# Reading the interface between a minibinder and CheW

The target, chemotaxis protein CheW: MGSLVTTRQAATAVEEEAQYLTFMLNGEMFAIGILGIKEIIEYGSLTVVPMMPAFVRGVINLRGAVVPVVDLSARFGRQNSDITRRSCVIIIEASTEDGQPQDIGLLVDNVSAVLEIPASQIEPPPNFGARIRADFISGMAKVDGKFVIVLEVEKVLSIDEMSSLAAAGQAPALDLDAH

The starting design, a 74-residue minibinder: EARGKEPDGIYPFDDRFRIVENRLRDGRVLYRLLPNDQPADAGAIGAIHYDDPEATAEQAAARFRRVYADRIAQ

The predicted pose of the binder on its target:
């Protein structure tokens, strides 16, 4: 019956509930905003590229573009992810320092669900100590009895790191790093 | 406390899997392929999305059969 006062709350001043995709890393649940996701693909063969940071698992060819794949477990200072048949790559778009778009892939253990989380239910991140840098985290939410770590996905790689990845995979390798 | 968004549709795929549909606020449609014997928040076997709000579960099913064949064969 909760009939509903739904018409009245449609106009509340509460920021519209942002939609999130949840995924798992090593038994912990994370979320990123749906608007930041370009696509989700199966983890497949990738090419290891020298001179990339250790948390970059390699690159893939996505419709002709070279897309670096970041192992989020390794990015957070943990072991490389174990690849399973549920492993997925979440493609996001970030910006280099000239403001050019750069796709990156985030390797995750699996994708789970879509959530709608009101901004008022996202708490500031607690002090995690040295486990996960606080600037990667937008906040924490509790969903169905579980804590969910909401990431600032664009901060997982700095603009300098994005620019270096783009340069190393393209033309600069021809004239600079050939020494 | 937040809750998982209820699916906008649940469609049979075969005797082992079903397709779960979520229609997103930006007009995209997300489809997840899930085992029939697991809850909707279990890790998906595969996930695809469409930018077209007119996307259908039949389109998603065809793409799952083509792209995720190996995972489905397990």
């Amino acid at each position: 019956m909760g009939s509903l006062v739904t018409t009245r709350q449609a106009a509340t001043a509460v920021e519209e509930e942002a939609q999130y995709l949840t995924f798992m890393l090593n038994g912990e649940m994370f979320a990123i905003g749906i608007l930041g996701i370009k696509e989700i693909i199966e983890y497949g063969s990738l090419t290891v590229v020298p001179m990339m940071p250790a948390f970059v698992r390699g690159v893939i060819n996505l419709r002709g573009a070279v897309v670096p794949v970041v192992d989020l477990s390794a990015r957070f200072g943990r072991q490389n992810s174990d690849i399973t048949r549920r492993s997925c790559v979440i493609i996001i778009e970030a910006s280099t320092e000239d403001g050019q778009p750069q796709d990156i892939g985030l390797l995750v253990d699996n994708v789970s669900a879509v959530l709608e989380i009101p901004a008022s239910q996202i708490e500031p991140p607690p002090n995690f100590g040295a486990r996960i840098r606080a600037d990667f985290i937008s906040g924490m939410a509790k969903v169905d009895g579980k804590f969910v770590i909401v990431l600032e996905v664009e901060k997982v790689l700095s603009i300098d790191e994005m620019s270096s990845l783009a340069a190393a995979g393209q033309a600069p390798a021809l004239d600079l790093d050939a020494h | 406390e937040a809750r998982g968004k209820e699916p906008d549709g649940i469609y049979p795929f075969d005797d082992r899997f079903r397709i779960v549909e979520n229609r997103l606020r930006d007009g995209r449609v997300l489809y997840r392929l899930l085992p029939n014997d697991q809850p909707a928040d279990a890790g998906a076997i595969g996930a695809i999305h469409y930018d077209d709000p007119e996307a259908t579960a039949e389109q998603a099913a065809a793409r799952f059969r083509r792209v995720y064949a190996d995972r489905i064969a397990q």

The site lay mostly along CheW's strands, taking in Val111 to Glu116 and Lys38 to Glu42, together with Gln19, the helical residues Ile34 and Leu35, and a loop bearing Arg85 and Arg86. Every structure and binding outcome here was predicted by computation, and none was measured. Each candidate was made from, and compared with, the best design so far, which we will call the template.

## The binder's loops and CheW's charged residues

The first candidate combined two loop changes, p.Lys5His and p.Arg25Lys, and predicted binding stayed about the same. His5 kept the backbone hydrogen bond with CheW's Val114, adding contact with Leu115 and a hydrogen bond to Glu116. Lys25 retained the hydrogen bonds to the target's Glu17 and Gln19 but lost the salt bridge with Glu116. The effects may have cancelled, or both may have been small.

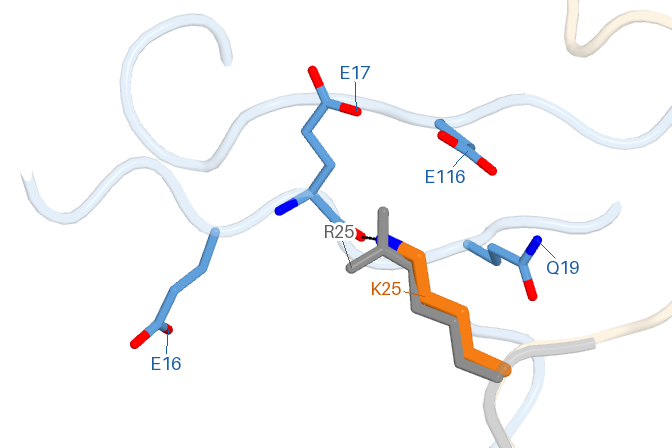
The change p.Arg25Lys beside CheW's Glu17, Gln19 and Glu116, with the old side chain gray, the new one orange and target residues blue. Dashes in these pictures mark polar contacts in a single prediction; the description keeps to bonds found in a majority of the models.

With p.Gln38Glu, the design became a far better predicted binder. This loop glutamine had hydrogen-bonded to CheW's Arg86, and glutamate made a salt bridge there instead. The two side chains are nearly the same size, so the gain probably came from setting a negative charge against the arginine. This candidate became the template.

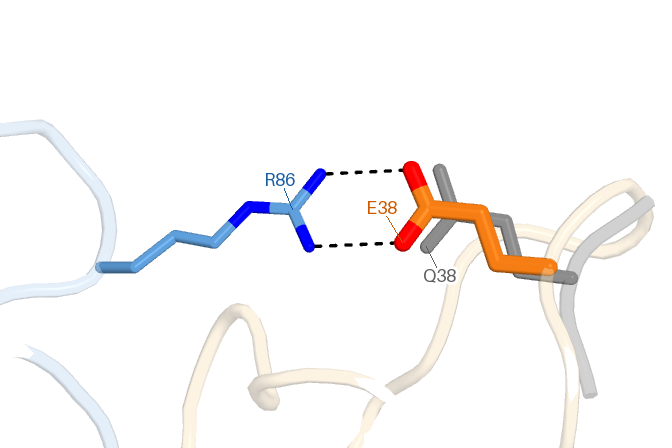
The change p.Gln38Glu beside CheW's Arg86.

Next came p.Gly43Ser with p.Ala47Lys, a far poorer predicted binder. In the template, the backbone of loop residue Gly43 had bonded to CheW's Arg86, and Ala47, on the fourth strand, had rested against the target's Ile40. The candidate could not be placed reliably, leaving no new contacts to read. Serine may have strained the loop, or a long, charged lysine may have suited Ile40 badly.

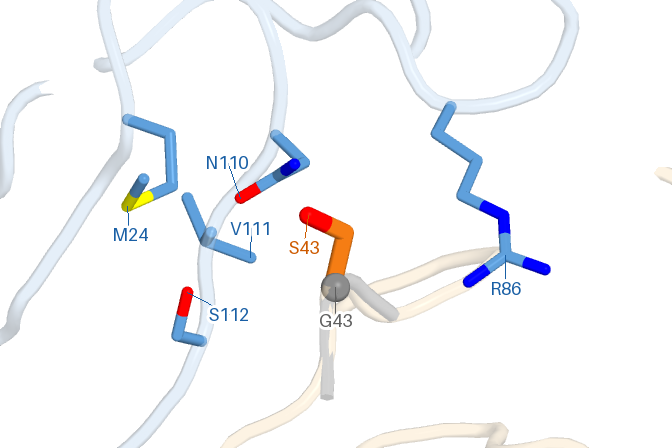
The change p.Gly43Ser, laid onto the template's pose, near CheW's Arg86, Asn110 and Val111.

The change p.Gly4Ile, in the N-terminal loop, gave a better predicted binder and was carried forward. Glycine's backbone bond to CheW's Asp144 gave way to nonpolar contact with Leu115 and Val143, and the binder's Arg3 gained a backbone bond with the target's Glu116. These gains apparently outweighed the loss of Ala2's hydrogen bonds to CheW's Gln121 and Asp144, and of Asp41's salt bridge to CheW's Lys146.

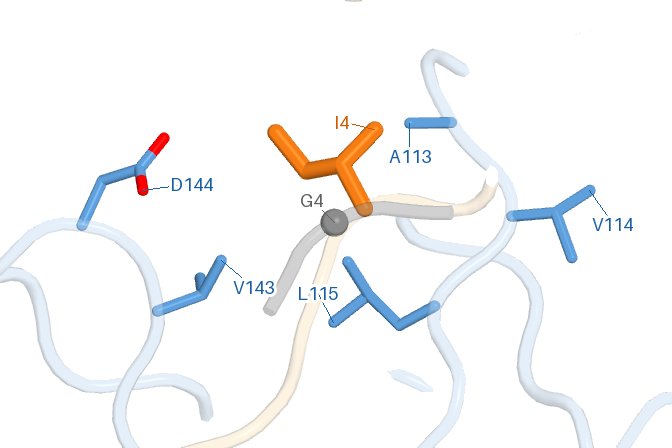
The change p.Gly4Ile among CheW's Leu115, Val143 and Asp144.

One residue along, p.Lys5Arg made neither a better nor a poorer predicted binder. Arginine preserved lysine's contacts with CheW's Val114 and Glu116 and added a salt bridge to the latter, while the binder's Gln74 lost touch with the target's Arg85. A new salt bridge, then, did not guarantee a gain.

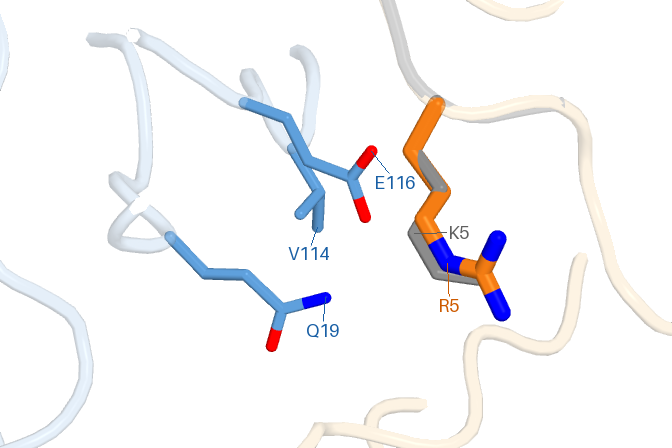
The change p.Lys5Arg beside CheW's Gln19, Val114 and Glu116.

## The binder's helix and the margins of the site

In the binder's helix, p.Arg71Leu produced a poorer predicted binder. Arginine had formed a salt bridge with CheW's Glu42 and hydrogen bonds to the backbone of Arg85 and Ser87, whereas leucine merely lay against Arg85. The binder's His49 also traded the target's Lys38 and Glu39 for Ile40, and Gln74 lost its Arg85 contact. The site seemed to need arginine's reach and polar tip.

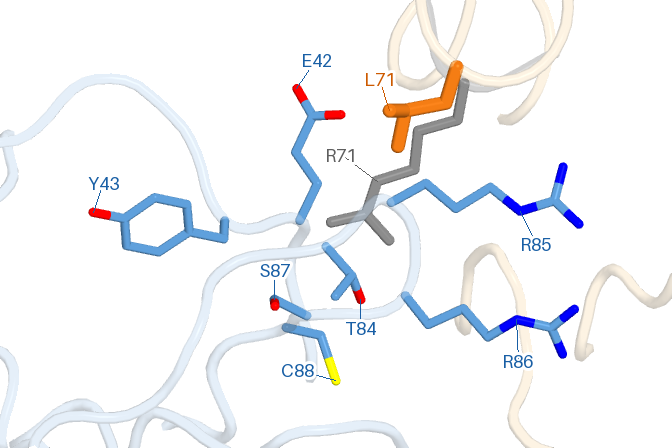
The change p.Arg71Leu with CheW's Glu42, Arg85, Arg86 and Ser87.

The pair p.Glu1His and p.Ala40Asp yielded a better predicted binder, which became the template. Glu1 had contacted CheW's Gln121, Lys142 and Asp144, but His1 only brushed the surface, and Ala2 lost its backbone bond with the target's Lys142. Loop position 40 grazed CheW's Ser112 before and after. The contacts did not explain the gain, and neither change could be credited alone.

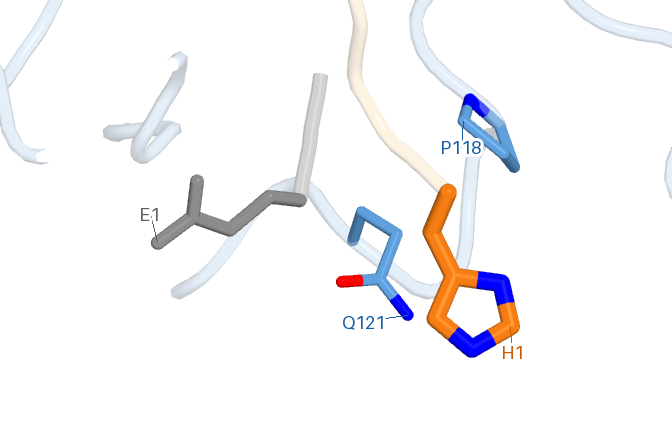
The change p.Glu1His near CheW's Pro118 and Gln121, with the old binder laid onto the new pose.

A comparable predicted binder resulted from p.Ile45Leu. On the fourth strand, isoleucine had leaned against CheW's Arg85 and Arg86, which leucine scarcely reached. Close packing there appeared to contribute little.

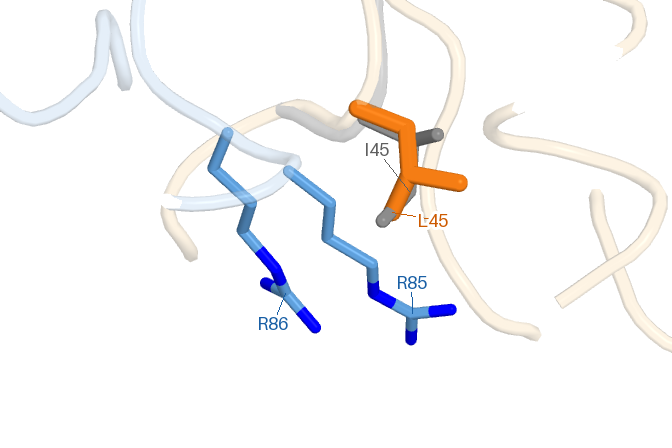
The change p.Ile45Leu beside CheW's Arg85 and Arg86.

On the third strand, p.Arg28Gln left predicted binding essentially unchanged. Arginine's hydrogen bonds to the backbone of CheW's Ile34 and Ile37 faded to glancing contact. Elsewhere the binder's Leu24 gained contact with the target's Gln19, and Arg25 lost its salt bridge. Arg28's bonds looked dispensable, although it stayed in the template.

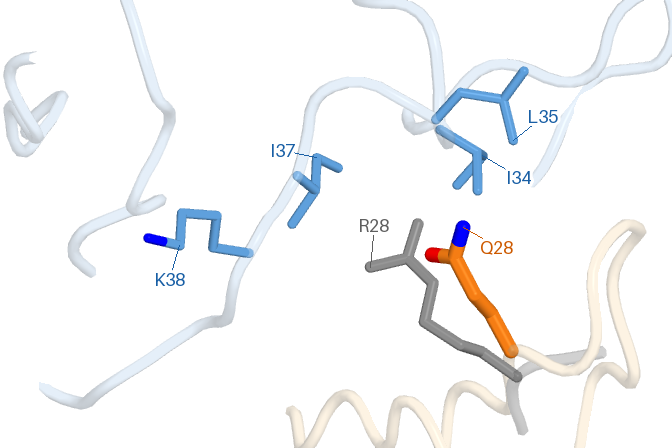
The change p.Arg28Gln near CheW's Ile34, Leu35 and Ile37.

## Around CheW's Val111, Gln19 and Ile34

Together, p.Ala42Gln and p.Ala44Thr made a far poorer predicted binder. Ala44 had joined its loop to CheW's Val111 through a backbone-to-backbone hydrogen bond; threonine touched Val111 without that bond. Position 42 went from skimming the target's Val111 and Ser112 to skimming Lys146, with which the binder's Asp41 regained a salt bridge. The loop had plausibly shifted, though either change could have been responsible.

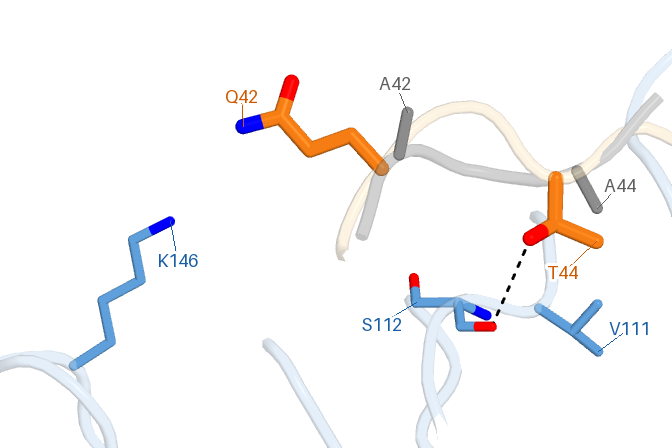
The changes p.Ala42Gln and p.Ala44Thr with CheW's Val111, Ser112 and Lys146.

The candidate carrying p.Lys5Val and p.Arg25Asp was on a par with the template as a predicted binder. Val5 kept the backbone bond with CheW's Val114 and added contact with Leu115. Asp25 lost the bond to the target's Glu17 and put a like charge near Glu116, its former salt-bridge partner, yet it held its backbone bond to Gln19 and added a side-chain bond. The preserved backbone bonds may have mattered more than charge.

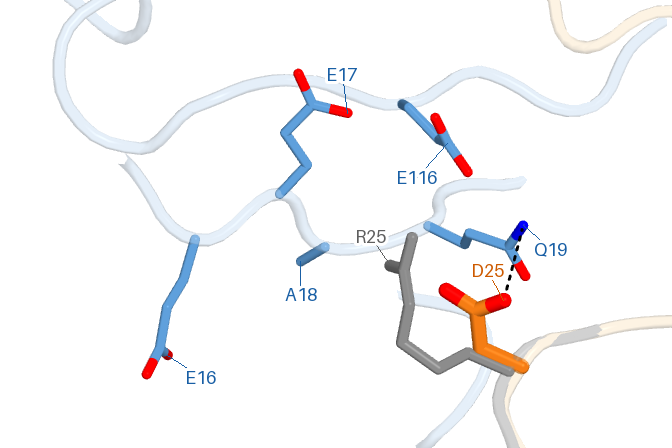
The change p.Arg25Asp beside CheW's Glu17, Gln19 and Glu116.

On the second strand, p.Leu24His gave a poorer predicted binder. Leucine had nestled against CheW's Ile34 and Val114, while histidine reached only Ile34. The neighbouring Arg25 lost its hold on the target's Gln19 and Glu116, and new contacts from the binder's Lys5 and Arg28 did not compensate. A polar ring was probably a poor match for this hydrophobic patch.

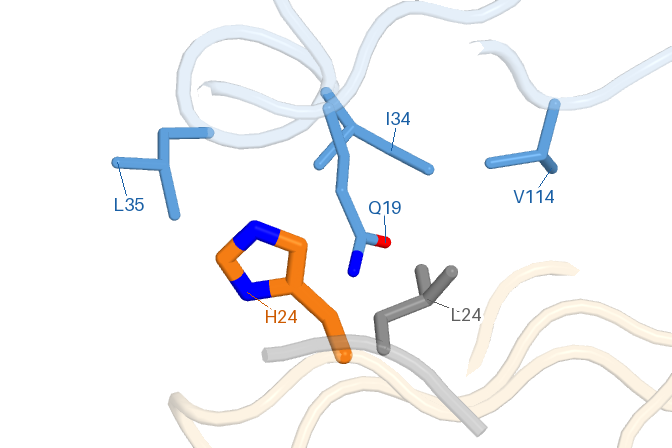
The change p.Leu24His among CheW's Gln19, Ile34, Leu35 and Val114.

Combining p.His1Gly with p.Ala47Val made little difference to predicted binding. Position 1 remained at the fringe of the interface, and Val47 kept the contact with CheW's Ile40 while also reaching Val111. In this pairing, at least, histidine was unnecessary and a slightly larger nonpolar residue fitted at 47.

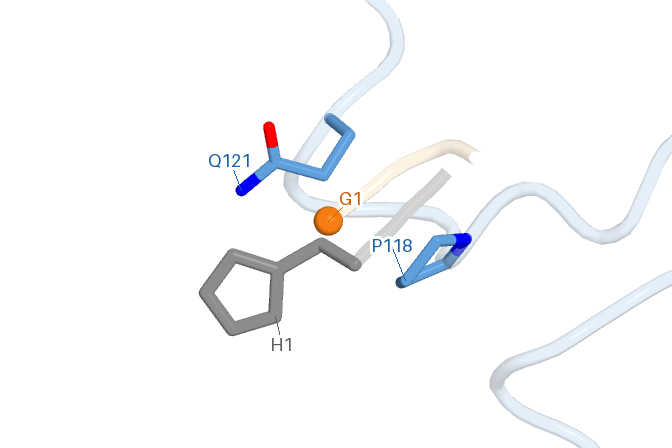
The change p.His1Gly near CheW's Pro118 and Gln121.

With p.Leu24Ala, the design was a far poorer predicted binder. Alanine lost leucine's contact with CheW's Val114 and hardly reached Ile34. The binder's Arg25, Arg28 and Gln74 also lost contacts, although Lys5 and Arg28 picked up others. Taken with the histidine result, this suggested that position 24 needed both bulk and nonpolar character.

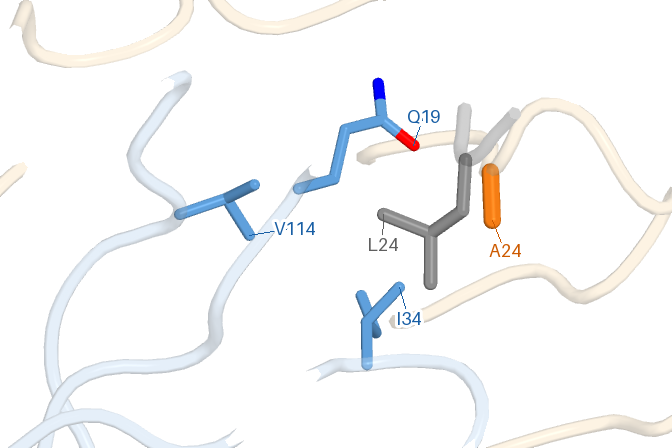
The change p.Leu24Ala beside CheW's Gln19, Ile34 and Val114.

The changes p.His1Gln and p.Arg25Asn gave an equivalent predicted binder. Gln1, like histidine, made only faint contact. Asn25 gave up arginine's links to CheW's Glu17 and Glu116 but bonded to Gln19 through both backbone and side chain. That backbone bond had survived every replacement at 25, perhaps explaining the position's tolerance.

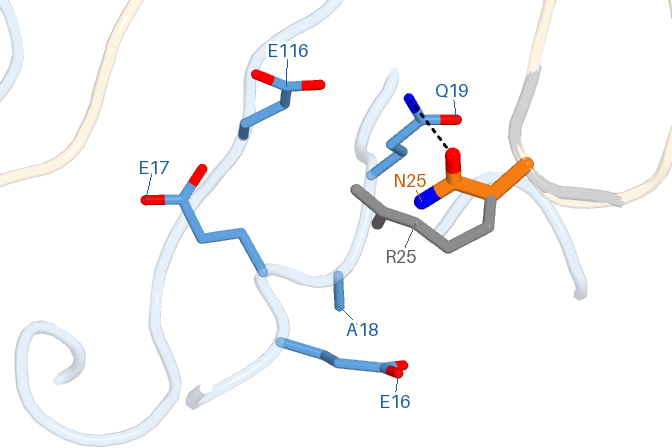
The change p.Arg25Asn beside CheW's Glu17, Gln19 and Glu116.

## The binder's third and fourth strands and the loop between them

On its own, p.Ala42Val produced a poorer predicted binder. Alanine had lightly touched CheW's Val111 and Ser112; valine did likewise and also grazed Arg86, so the contacts offered no clear explanation. A branched side chain may have restricted the shape of the loop.

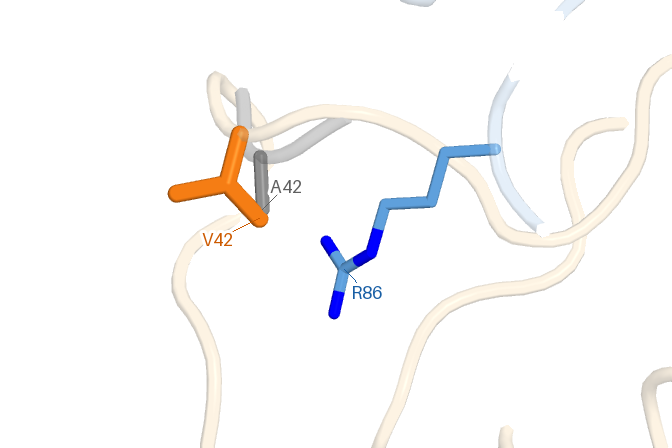
The change p.Ala42Val near CheW's Arg86.

Pairing p.Leu30Tyr with p.Gly43Glu led to a poorer predicted binder. On the third strand, tyrosine pressed against CheW's Leu21, Ile40 and Val114, which leucine had only skimmed, and bonded to the backbone of Ser112 as the binder's Arg32 lost its bond there. Glu43 kept the backbone bond to the target's Arg86 and added a bond to Asn110, while Ala44 settled against CheW's Val111. These richer contacts did not explain the decline; losing glycine's flexibility or Arg32's bond might have.

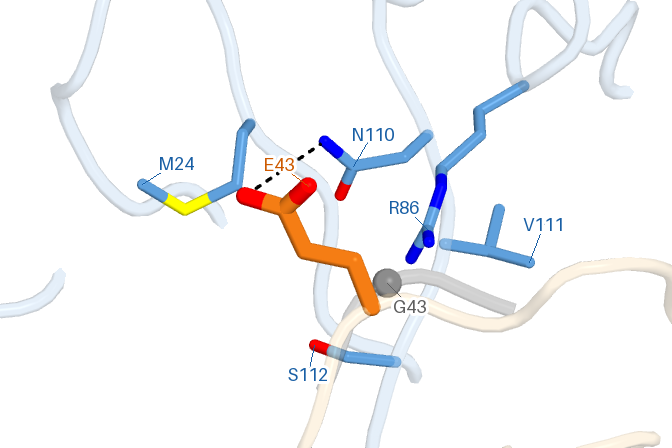
The change p.Gly43Glu with CheW's Arg86, Asn110, Val111 and Ser112.

With p.Arg28Lys and p.Ile45Phe, predicted binding held about level. Lys28 exchanged the hydrogen bonds to CheW's Ile34 and Ile37 for contact with Leu35, and Phe45 lay against the target's Arg85 and Arg86 as isoleucine had. The binder's Leu24 and His49 gained contacts, while Arg25 lost its salt bridge. Both changed positions again appeared permissive.

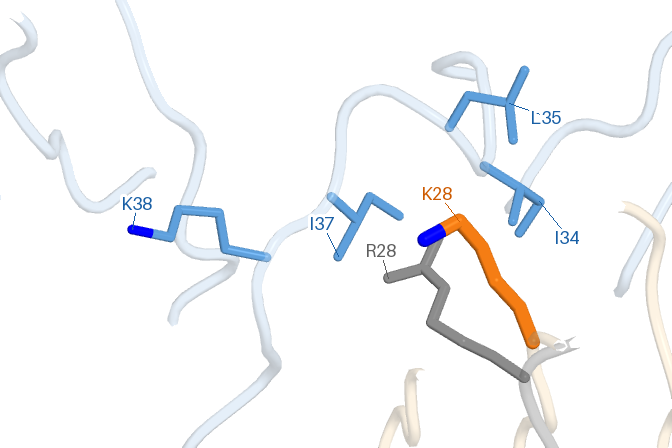
The change p.Arg28Lys near CheW's Ile34, Leu35 and Ile37.

## The interface as a whole

The best design overall carried p.Glu1His, p.Gly4Ile, p.Gln38Glu and p.Ala40Asp. It was a far better predicted binder than the start, with a confidently modelled interface.

Its sequence: HARIKEPDGIYPFDDRFRIVENRLRDGRVLYRLLPNDEPDDAGAIGAIHYDDPEATAEQAAARFRRVYADRIAQ

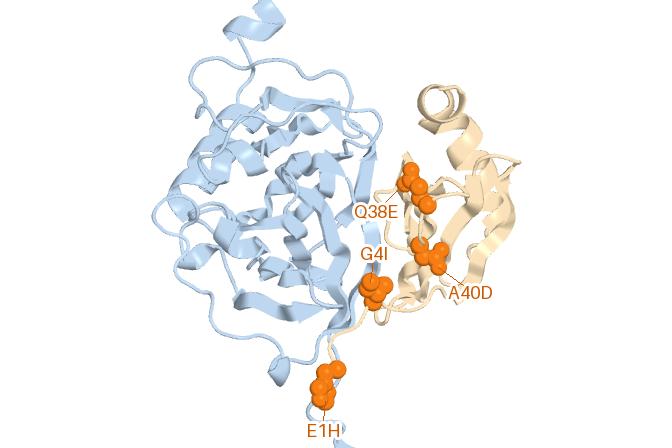
The final complex, with CheW pale blue, the binder pale orange and side chains that differ from the start as orange spheres.

So what did CheW want from a binder? The predictions favored glutamate at binder position 38, facing the target's Arg86, and arginine at 71, reaching the backbone of the same loop. They favored substantial hydrophobic side chains at 24, against CheW's Ile34 and Val114, and at 4, against its Leu115.

They also favored keeping the binder's Ala42, Gly43 and Ala44 small, with backbone bonds to the target's Arg86 and Val111, although only position 42 was tested alone. Alanine or valine suited position 47, while lysine there appeared only in a far poorer pair. Positions 5, 25, 28 and 45 accepted varied side chains, with 5 and 25 keeping their backbone bonds through each replacement.

What the predictions discouraged was a small or polar residue at 24, leucine in place of Arg71, and added bulk from 42 to 44, even in a candidate that made more contact with CheW.